The target is a bacterial VOC domain-containing protein.

Target sequence: MIKSMWFNLHVKDLNRSEAFYRALGFEINHNPEMLDKMVGIKIGNTIVILIENNHFEAVTKDTVTSNANETIISLGVNTNEEVDQLIESVESAGGTILEKPCVKQGYYGAMFADPDGHKFNFLVC

Starting nanobody, numbered sequentially along its chain: QVQLQESGGGLVQPGGSLRLSCAASGFKFRIYLMSWVRQAPGEGREWVSDIGGPSNAGFYADSVKGRFTIARDNVKNTLYLLMDSLKSDDTAVYYCARVTISSSSSSSGVNYHWGQGTQVTVSS

This is the structural model for those sequences.
């Protein structure tokens, strides 16, 4: 039986990506045996593993490509003010704002990409 | 102009404590990841601690975890490093830095705007 699920994201530069997620306040977890190959981050209740591109390619036996429109990771937050504050840091932290804070489909949110182009949005829920 | 001015360094005995301050001006302090980085004589710069703007979450190198505390005052635009249980290994120039991360694909991706530095000397 399937017991759990988590995500793995390819990244070009672990230090760059780690700094981005630190800037947004996510908890960082290191495995001492894998320090230059991957780093774990806690996003809410989910673990996401950032895997350096060469190691990611070795695991999948395929080349990494930018796929700008395959998935969106949605991040639930408590208040509009939290969305506004977090999105202000995205560009200085190395991300790209894809949609400034606004109401869509009854939810206040914003959309961004991380330094490697992985898409996220914040949603007040 | 981005300006960062460190203060609070000095000579302290092993086991002692020190509080570093960094006055920031010329940018929107509250939204940036801020960092302390140190450089011992004859060595490269070593990351010590970061603190996020909106989250106010602090992060630490293993060598200082449990002994150092990073804090910020977004009203006074001031970054702090509270250093306890100081060791001789902590002797270094301590730099305050504003951290920006390039979205372009340079290999480091992390850029620093440095302050002038403040000397911390831990001597037995």
């Amino acid at each position: 039986m399937i017991k759990s699920m988590w995500f793995n994201l390819h990244v070009k530069d672990l230090n760059r990506s780690e700094a981005f997620y630190r800037a947004l306040g996510f908890e960082i977890n290191h495995n001492p045996e894998m320090l230059d190959k991957m780093v774990g981050i806690k996003i809410g209740n989910t673990i996401v593993i950032l895997i350096e591109n060469n190691h990611f390619e070795a695991v999948t036996k395929d080349t990494v490509t930018s796929n700008a429109n395959e998935t969106i990771i949605s991040l639930g937050v408590n208040t509009n003010e939290e969305v506004d504050q977090l999105i202000e840091s995205v560009e200085s932290a190395g991300g790209t704002i894809l949609e400034k804070p606004c109401v869509k489909q009854g939810y206040y949110g914003a959309m961004f990409a991380d330094p490697d182009g992985h898409k996220f949005n914040f949603l007040v829920c | 102009q981005v300006q960062l001015q460190e203060s609070g360094g000095g000579l302290v005995q092993p086991g002692g404590s020190l509080r570093l301050s960094c006055a920031a001006s010329g940018f929107k302090f509250r939204i940036y990841l801020m960092s302390w980085v140190r450089q011992a004589p004859g060595e490269g710069r070593e990351w010590v601690s970061d603190i996020g703007g909106p989250s106010n979450a602090g992060f630490y190198a293993d060598s200082v975890k449990g002994r150092f505390t990073i804090a910020r005052d977004n009203v006074k635009n001031t970054l702090y490093l509270l250093m306890d249980s100081l060791k001789s290994d902590d002797t270094a120039v301590y730099y305050c830095a504003r951290v920006t991360i390039s979205s372009s694909s340079s290999s480091s991706g992390v850029n620093y705007h440095w302050g002038q530095g403040t000397q911390v000397t831990v001597s037995s």

All structures and outcomes described here were computed with a structural model and have not been checked by experiment.

## Step 1: I31R

Ile31, in the binder's CDR1, lay against the target's Glu88 and hydrogen-bonded through its backbone to Ser89. Swapping it for arginine was predicted to weaken binding greatly, so the starting design stayed. The model could no longer place the nanobody reliably. Although arginine might have paired with Glu88, this helical surface probably suited a compact, nonpolar side chain better.

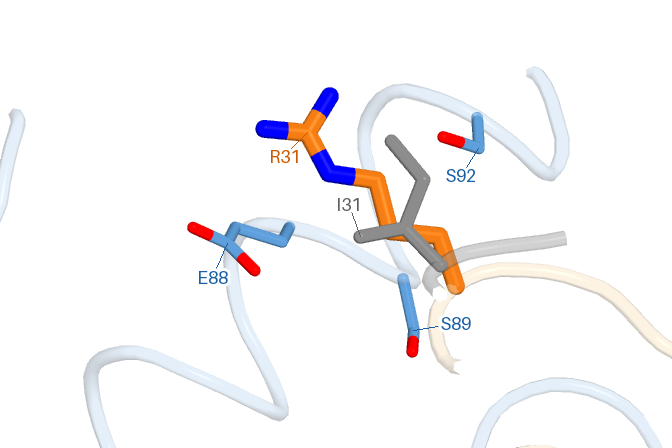
I31R is shown with the old side chain in gray, the new one in orange, and the target's Glu88, Ser89 and Ser92 in blue. Here and below, any dashes link polar atoms that lie close in one sampled model; only those that persist from model to model count as bonds in the text.

## Step 2: G53V

Gly53 in CDR2, which only grazed the target's Ala23, became valine. This was a predicted gain and gave a new best design so far.

Val53 formed a backbone-to-backbone hydrogen bond with Ala23, and met the target's Gln85 through both packing and a backbone hydrogen bond. The binder's Pro54 shifted from Gln85 to the target's Leu24 and Gly25, while its Ile31 traded the hydrogen bond to target Ser89 for packing. Valine probably filled spare room and steadied a flexible loop.

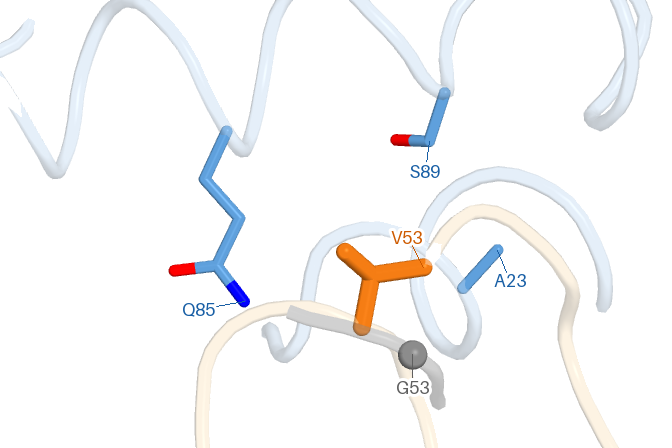
G53V is shown with the target's Ala23, Gln85 and Ser89.

## Step 3: L33R

Arginine replaced Leu33 of CDR1, which rested on the target's Ala19, Arg22 and Ala23. By the model, the variant was far less likely to bind, and it was dropped. No dependable binding pose emerged. Two helical alanines offer a charge little compensation, and the neighboring Arg22 would be expected to repel another arginine.

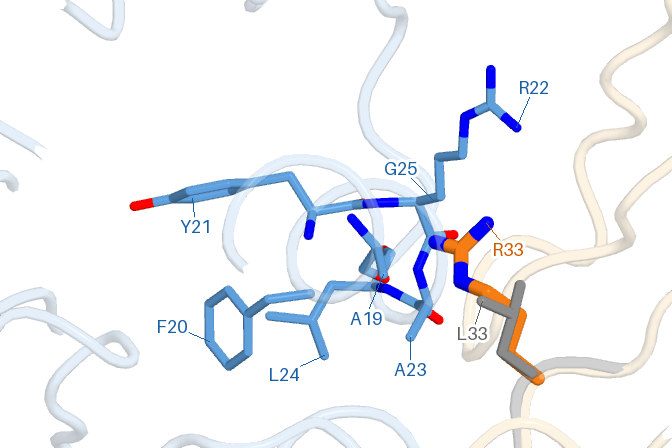
L33R is laid onto the earlier design's pose, beside target residues Ala19 through Gly25.

## Step 4: L33N, P54N and S105E

Asparagine replaced both the binder's Leu33, which covered target Ala19, Arg22 and Ala23, and its Pro54, which sat against target Leu24, Gly25 and Leu86. Ser105 in CDR3, just within reach of the target's Arg16, became glutamate. The combination ranked far lower than the best design so far and was discarded.

Its placement on the target was uncertain. Putting polar amides on two largely nonpolar patches was a plausible cause, though the three swaps could not be separated.

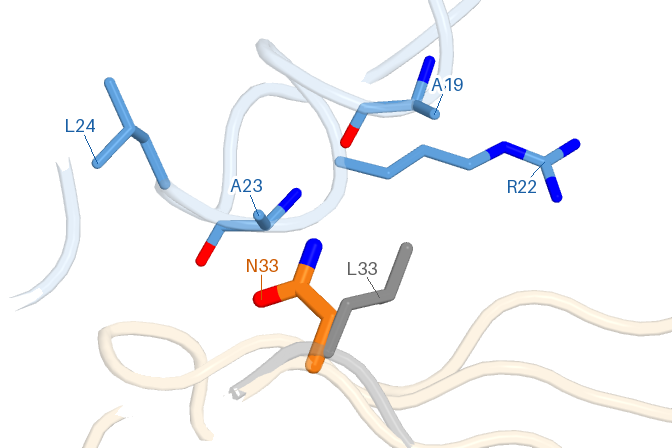
L33N is overlaid on the earlier design's pose, with the target's Ala19, Arg22, Ala23 and Leu24.

## Step 5: I101P

Ile101 in CDR3 touched the target's Arg16, Ala19, Ala93 and Gly94, and shared a backbone-to-backbone hydrogen bond with Ser92. Proline in its place was predicted to strengthen binding and was carried forward with Val53.

Pro101 kept only the packing against Ala93 and Gly94, while the binder's Ile31 gained contact with target Ser92. The reduced contact at position 101 did not explain the gain. Proline restricts its own backbone, so it may have held CDR3 in a favorable shape.

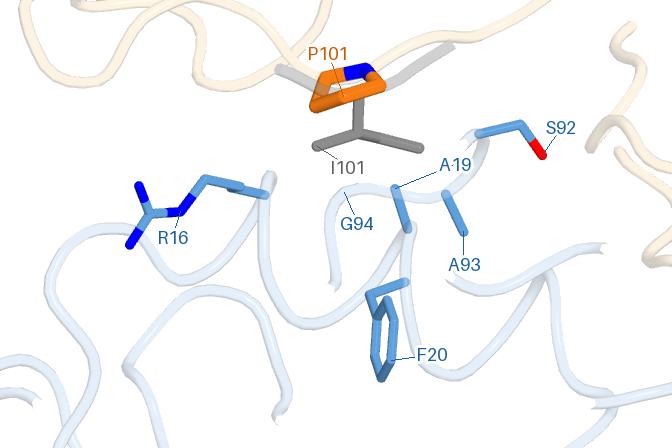
I101P appears among target residues including Arg16, Ala19, Ser92, Ala93 and Gly94.

## Step 6: F59N

Phe59 of CDR2, then lying across the target's Arg22, Phe26 and Glu27, was swapped for asparagine. Predicted binding was essentially unchanged, and phenylalanine stayed. Asn59 touched only Arg22. Elsewhere, the binder's Ala57 left target Gly25, and its Ile31 regained the backbone hydrogen bond to target Ser89. The phenyl ring's wider packing apparently added little, or its loss was offset.

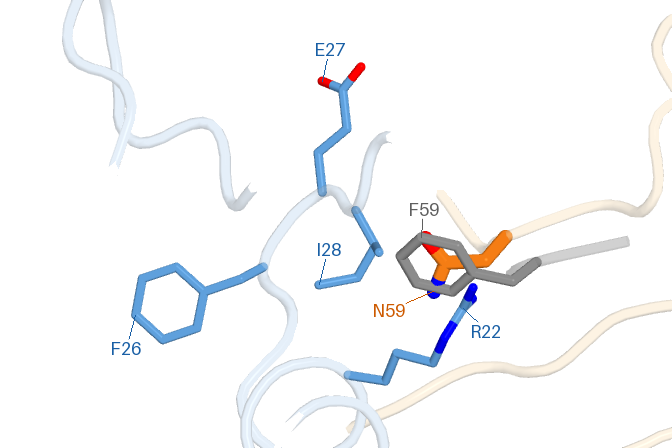
F59N is shown with the target's Arg22, Phe26, Glu27 and Ile28.

## Step 7: D50L

Asp50 in CDR2 formed a salt bridge with the target's Arg22. Changing it to leucine brought a large predicted loss, so aspartate was retained. The model found no convincing arrangement for the complex. With the binder's Leu33, Trp47 and Phe59 gathered around Arg22, the swap probably left that positive charge in greasy surroundings without a partner.

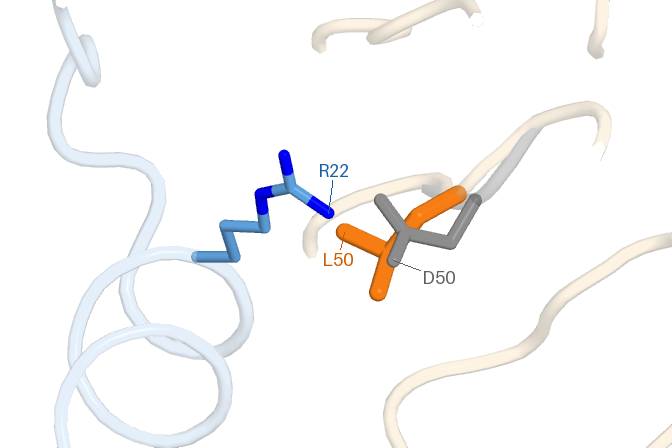
D50L is superimposed on the earlier design's pose, next to the target's Arg22.

## Step 8: S107R

Ser107 of CDR3, in glancing contact with the target's Asp13, became arginine. The variant ranked higher and took over as the best design so far. Arg107 still only brushed Asp13, so the contacts left the gain unexplained. A longer-range attraction between the opposite charges was one possibility.

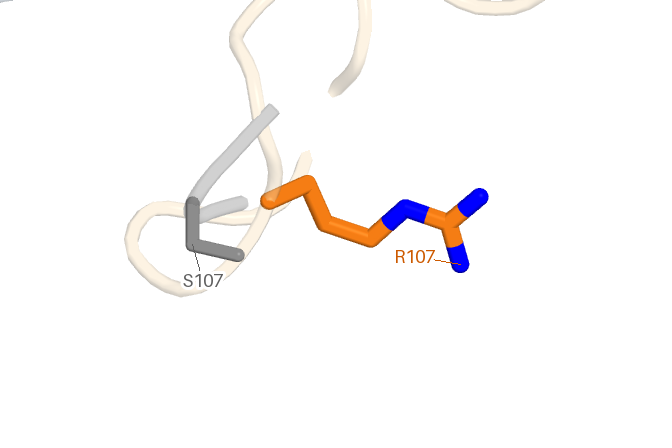
S107R is shown with no target residue near enough to be drawn.

## Step 9: K28N

Asparagine replaced Lys28 in CDR1, which made a salt bridge with the target's Glu88. The swap was predicted to weaken binding and was set aside. Asn28 had no lasting contact with the target, presumably because the shorter, neutral side chain had neither lysine's reach nor its attraction to glutamate.

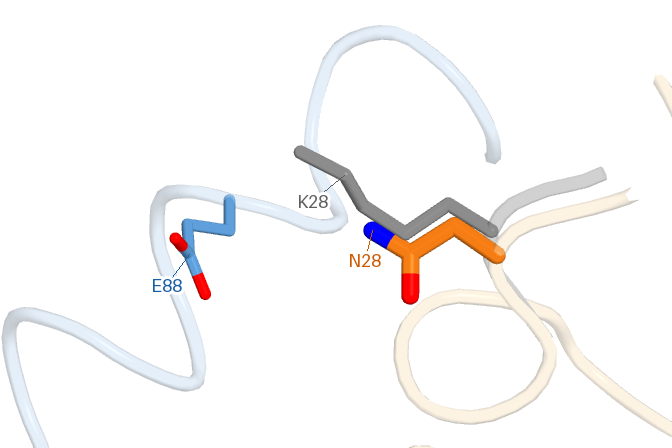
K28N is shown beside the target's Glu88.

## Step 10: V53P, P101I and R107S

The binder's Val53, backbone-bonded to target Ala23, became proline. Its Pro101, resting on target Ala93 and Gly94, returned to isoleucine, and its Arg107, grazing target Asp13, returned to serine. Together these made binding far less likely, by the model, and none was kept.

No reliable pose was found. Two earlier gains had been undone, and proline, with its constrained ring and missing amide hydrogen, may also have disturbed the backbone pairing with Ala23.

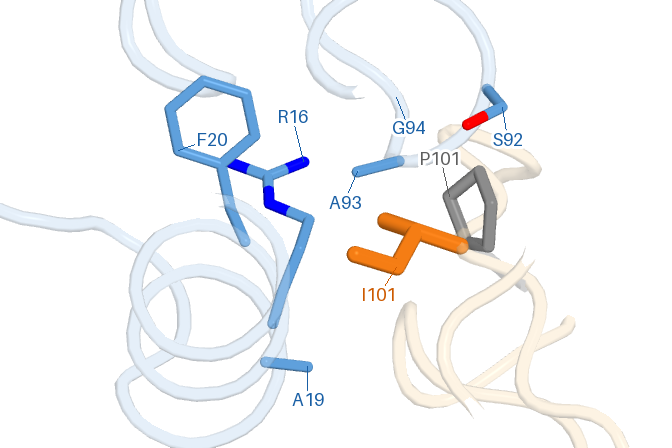
P101I appears with target residues including Arg16, Ala19, Ser92, Ala93 and Gly94.

## Step 11: S55R

Ser55 in CDR2 had no consistent contact with the target and was swapped for arginine. This design ranked lower, so serine remained. Arg55 found no stable partner either, leaving no direct explanation in the contacts. A bulky, charged residue might have perturbed the loop carrying the binder's Val53 and Pro54.

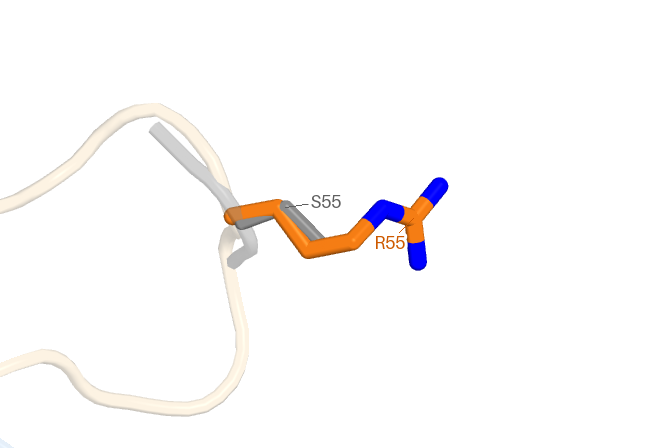
S55R is shown without target residues, none being close enough to draw.

## Step 12: R30N, I31Y and G109Q

In CDR1, asparagine replaced Arg30, which was salt-bridged to target Glu88. Tyrosine replaced Ile31, which lay along target Glu88, Ser89 and Ser92 with a backbone hydrogen bond to the last. In CDR3, glutamine replaced Gly109, which skimmed target Asp13 and Arg16. The predicted loss was large, and the best design so far stood.

The model could not settle on a binding mode. Losing a charge pair while crowding the same helix with a ring could account for this, but no single swap could be blamed.

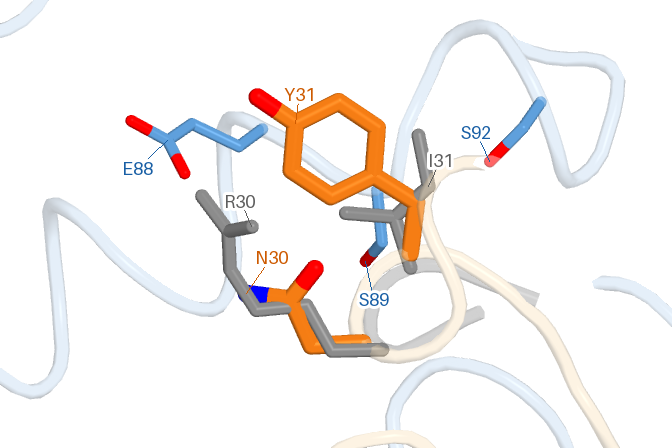
I31Y and R30N are shown with the target's Glu88, Ser89 and Ser92.

## Step 13: L33Q, G52F and P54W

The binder's Leu33, seated on target Ala19, Arg22 and Ala23, became glutamine. Its Gly52, lightly touching Arg22 and Ala23, became phenylalanine, and its Pro54, against target Leu24, Gly25 and Leu86, became tryptophan. This set was predicted to weaken binding sharply and was abandoned.

There was no trustworthy pose to inspect. The large rings may not have fitted where CDR2 approached the target closely, and glutamine may have suited the alanine patch poorly.

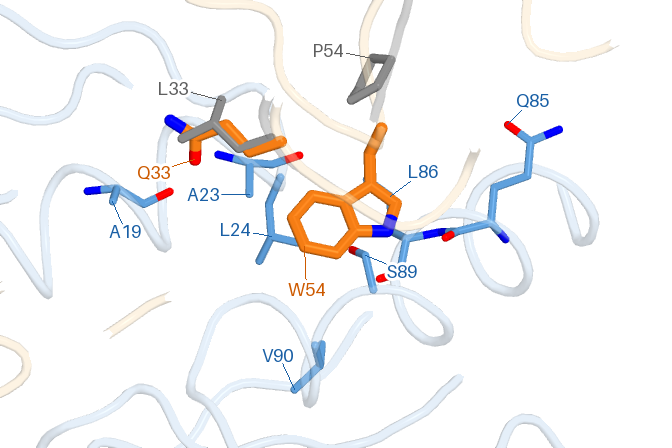
P54W and L33Q are laid onto the earlier design's pose, near target residues including Ala19, Ala23, Leu24, Gln85 and Leu86.

## Step 14: K28N, G58A and F59Y

The binder's Lys28, paired with target Glu88, again became asparagine. In CDR2, Gly58, which had no regular target contact, became alanine, and Phe59, lying on target Arg22, Gly25 and Phe26, became tyrosine. By the model, this design was more likely to bind, and all three swaps were carried forward.

Tyr59 hydrogen-bonded to the backbone of the target's Arg22 and Phe26 and packed against both, as well as Ile28. Asn28 scarcely reached Glu88, Ala58 made no persistent contact, and the binder's Val53 gained packing with target Ser89. Since K28N alone had ranked lower, tyrosine was the likeliest contributor, although this step did not isolate it.

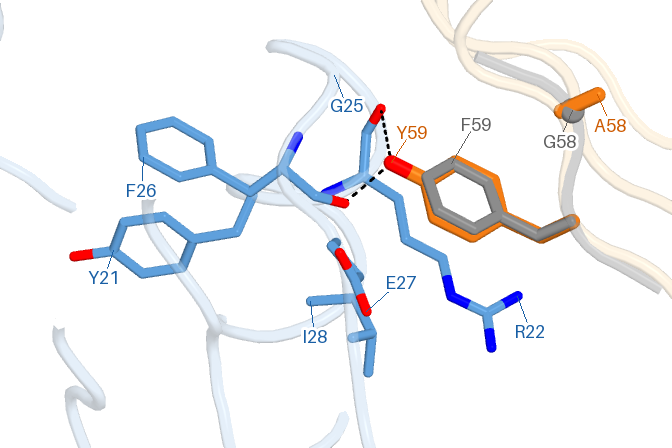
F59Y and G58A appear with the target's Tyr21, Arg22 and Gly25 through Ile28.

## Step 15: Y59F

The binder's Tyr59, which bonded to the target backbone at Arg22 and Phe26 and also touched Ile28, went back to phenylalanine. The result was a predicted loss, and tyrosine was kept. Phe59 retained only the packing against Arg22. Because just a hydroxyl had been removed, its hydrogen bonds probably anchored the ring. That would also explain why phenylalanine had earlier done no better than the short asparagine.

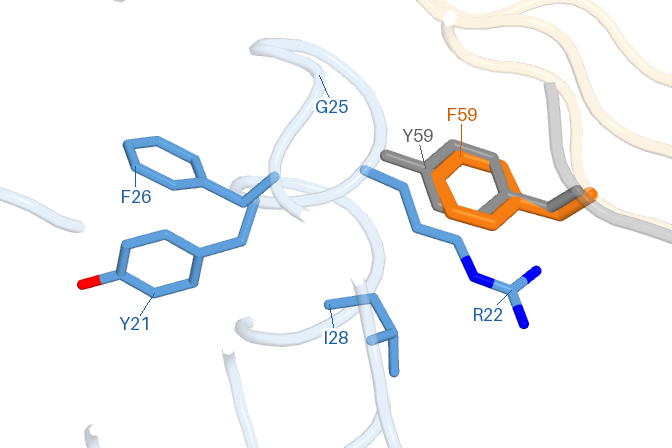
Y59F is shown with the target's Tyr21, Arg22, Gly25, Phe26 and Ile28.

## Step 16: Y59F, T100V and P101I

Phenylalanine again replaced the binder's Tyr59, which engaged target Arg22, Phe26 and Ile28. In CDR3, Thr100, marginally touching target Ser92, became valine, and Pro101, on target Ala93 and Gly94, became isoleucine. The variant ranked far lower and was not adopted.

Phe59 touched only Arg22, Val100 had no sustained contact, and Ile101 added the target's Arg16 and Ala19. Further along CDR3, Ser108 lost a backbone hydrogen bond to target Asn15, Gly109 gained one to target Asp13, and Val110 came against Asn15. The new contacts apparently could not make up for losing the hydroxyl and proline's rigidity, while the share of T100V remained unknown.

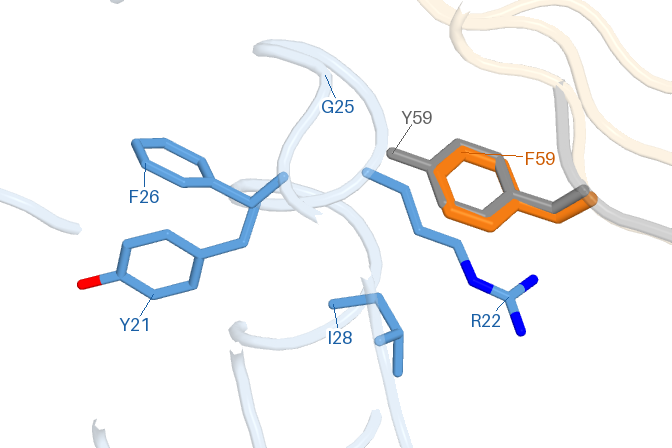
The Y59F swap of this variant appears beside the target's Tyr21, Arg22, Gly25, Phe26 and Ile28.

## The final design and what the target favors

The best design overall came from step 14 and ranked far higher than the start. It carried K28N, G53V, G58A, F59Y, I101P and S107R, and its interface was predicted with confidence.

Final sequence: QVQLQESGGGLVQPGGSLRLSCAASGFNFRIYLMSWVRQAPGEGREWVSDIGVPSNAAYYADSVKGRFTIARDNVKNTLYLLMDSLKSDDTAVYYCARVTPSSSSSRSGVNYHWGQGTQVTVSS

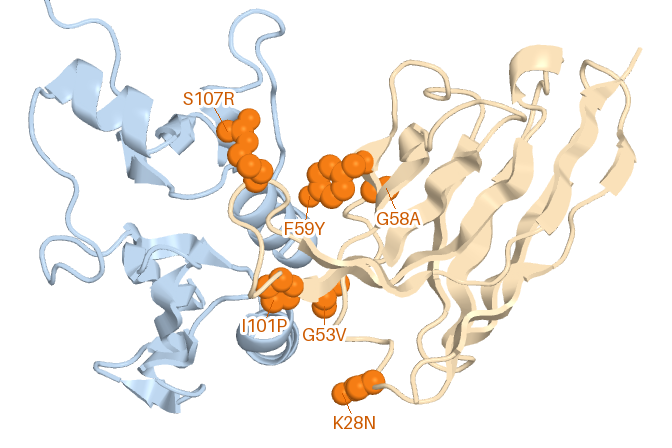
The whole final complex is shown with the target in pale blue, the binder in pale orange, and side chains that differ from the start as orange spheres.

The predictions favored a binder built around the target's Arg22, with Asp50 supplying the opposite charge, Trp47 packing alongside, and a nonpolar Leu33 covering the adjacent alanines. At binder position 59 they preferred tyrosine, whose hydroxyl could reach the target's backbone.

Along the target's Gln85 to Gly94 stretch, they favored compact, nonpolar binder residues: Ile31, Val53, Pro54 and Pro101, although Pro54 was only changed in combinations. The target's Glu88 appeared to want a positive partner, supplied in the end by the binder's Arg30. Arginine also helped at binder position 107, for unclear reasons.

The swaps to avoid, by the model, were arginine at binder positions 31, 33 or 55, leucine in place of Asp50, and removal of the Tyr59 hydroxyl. With less certainty, the combined swaps also argued against polar amides at 33 and 54, proline at 53, and large rings at 31, 52 and 54.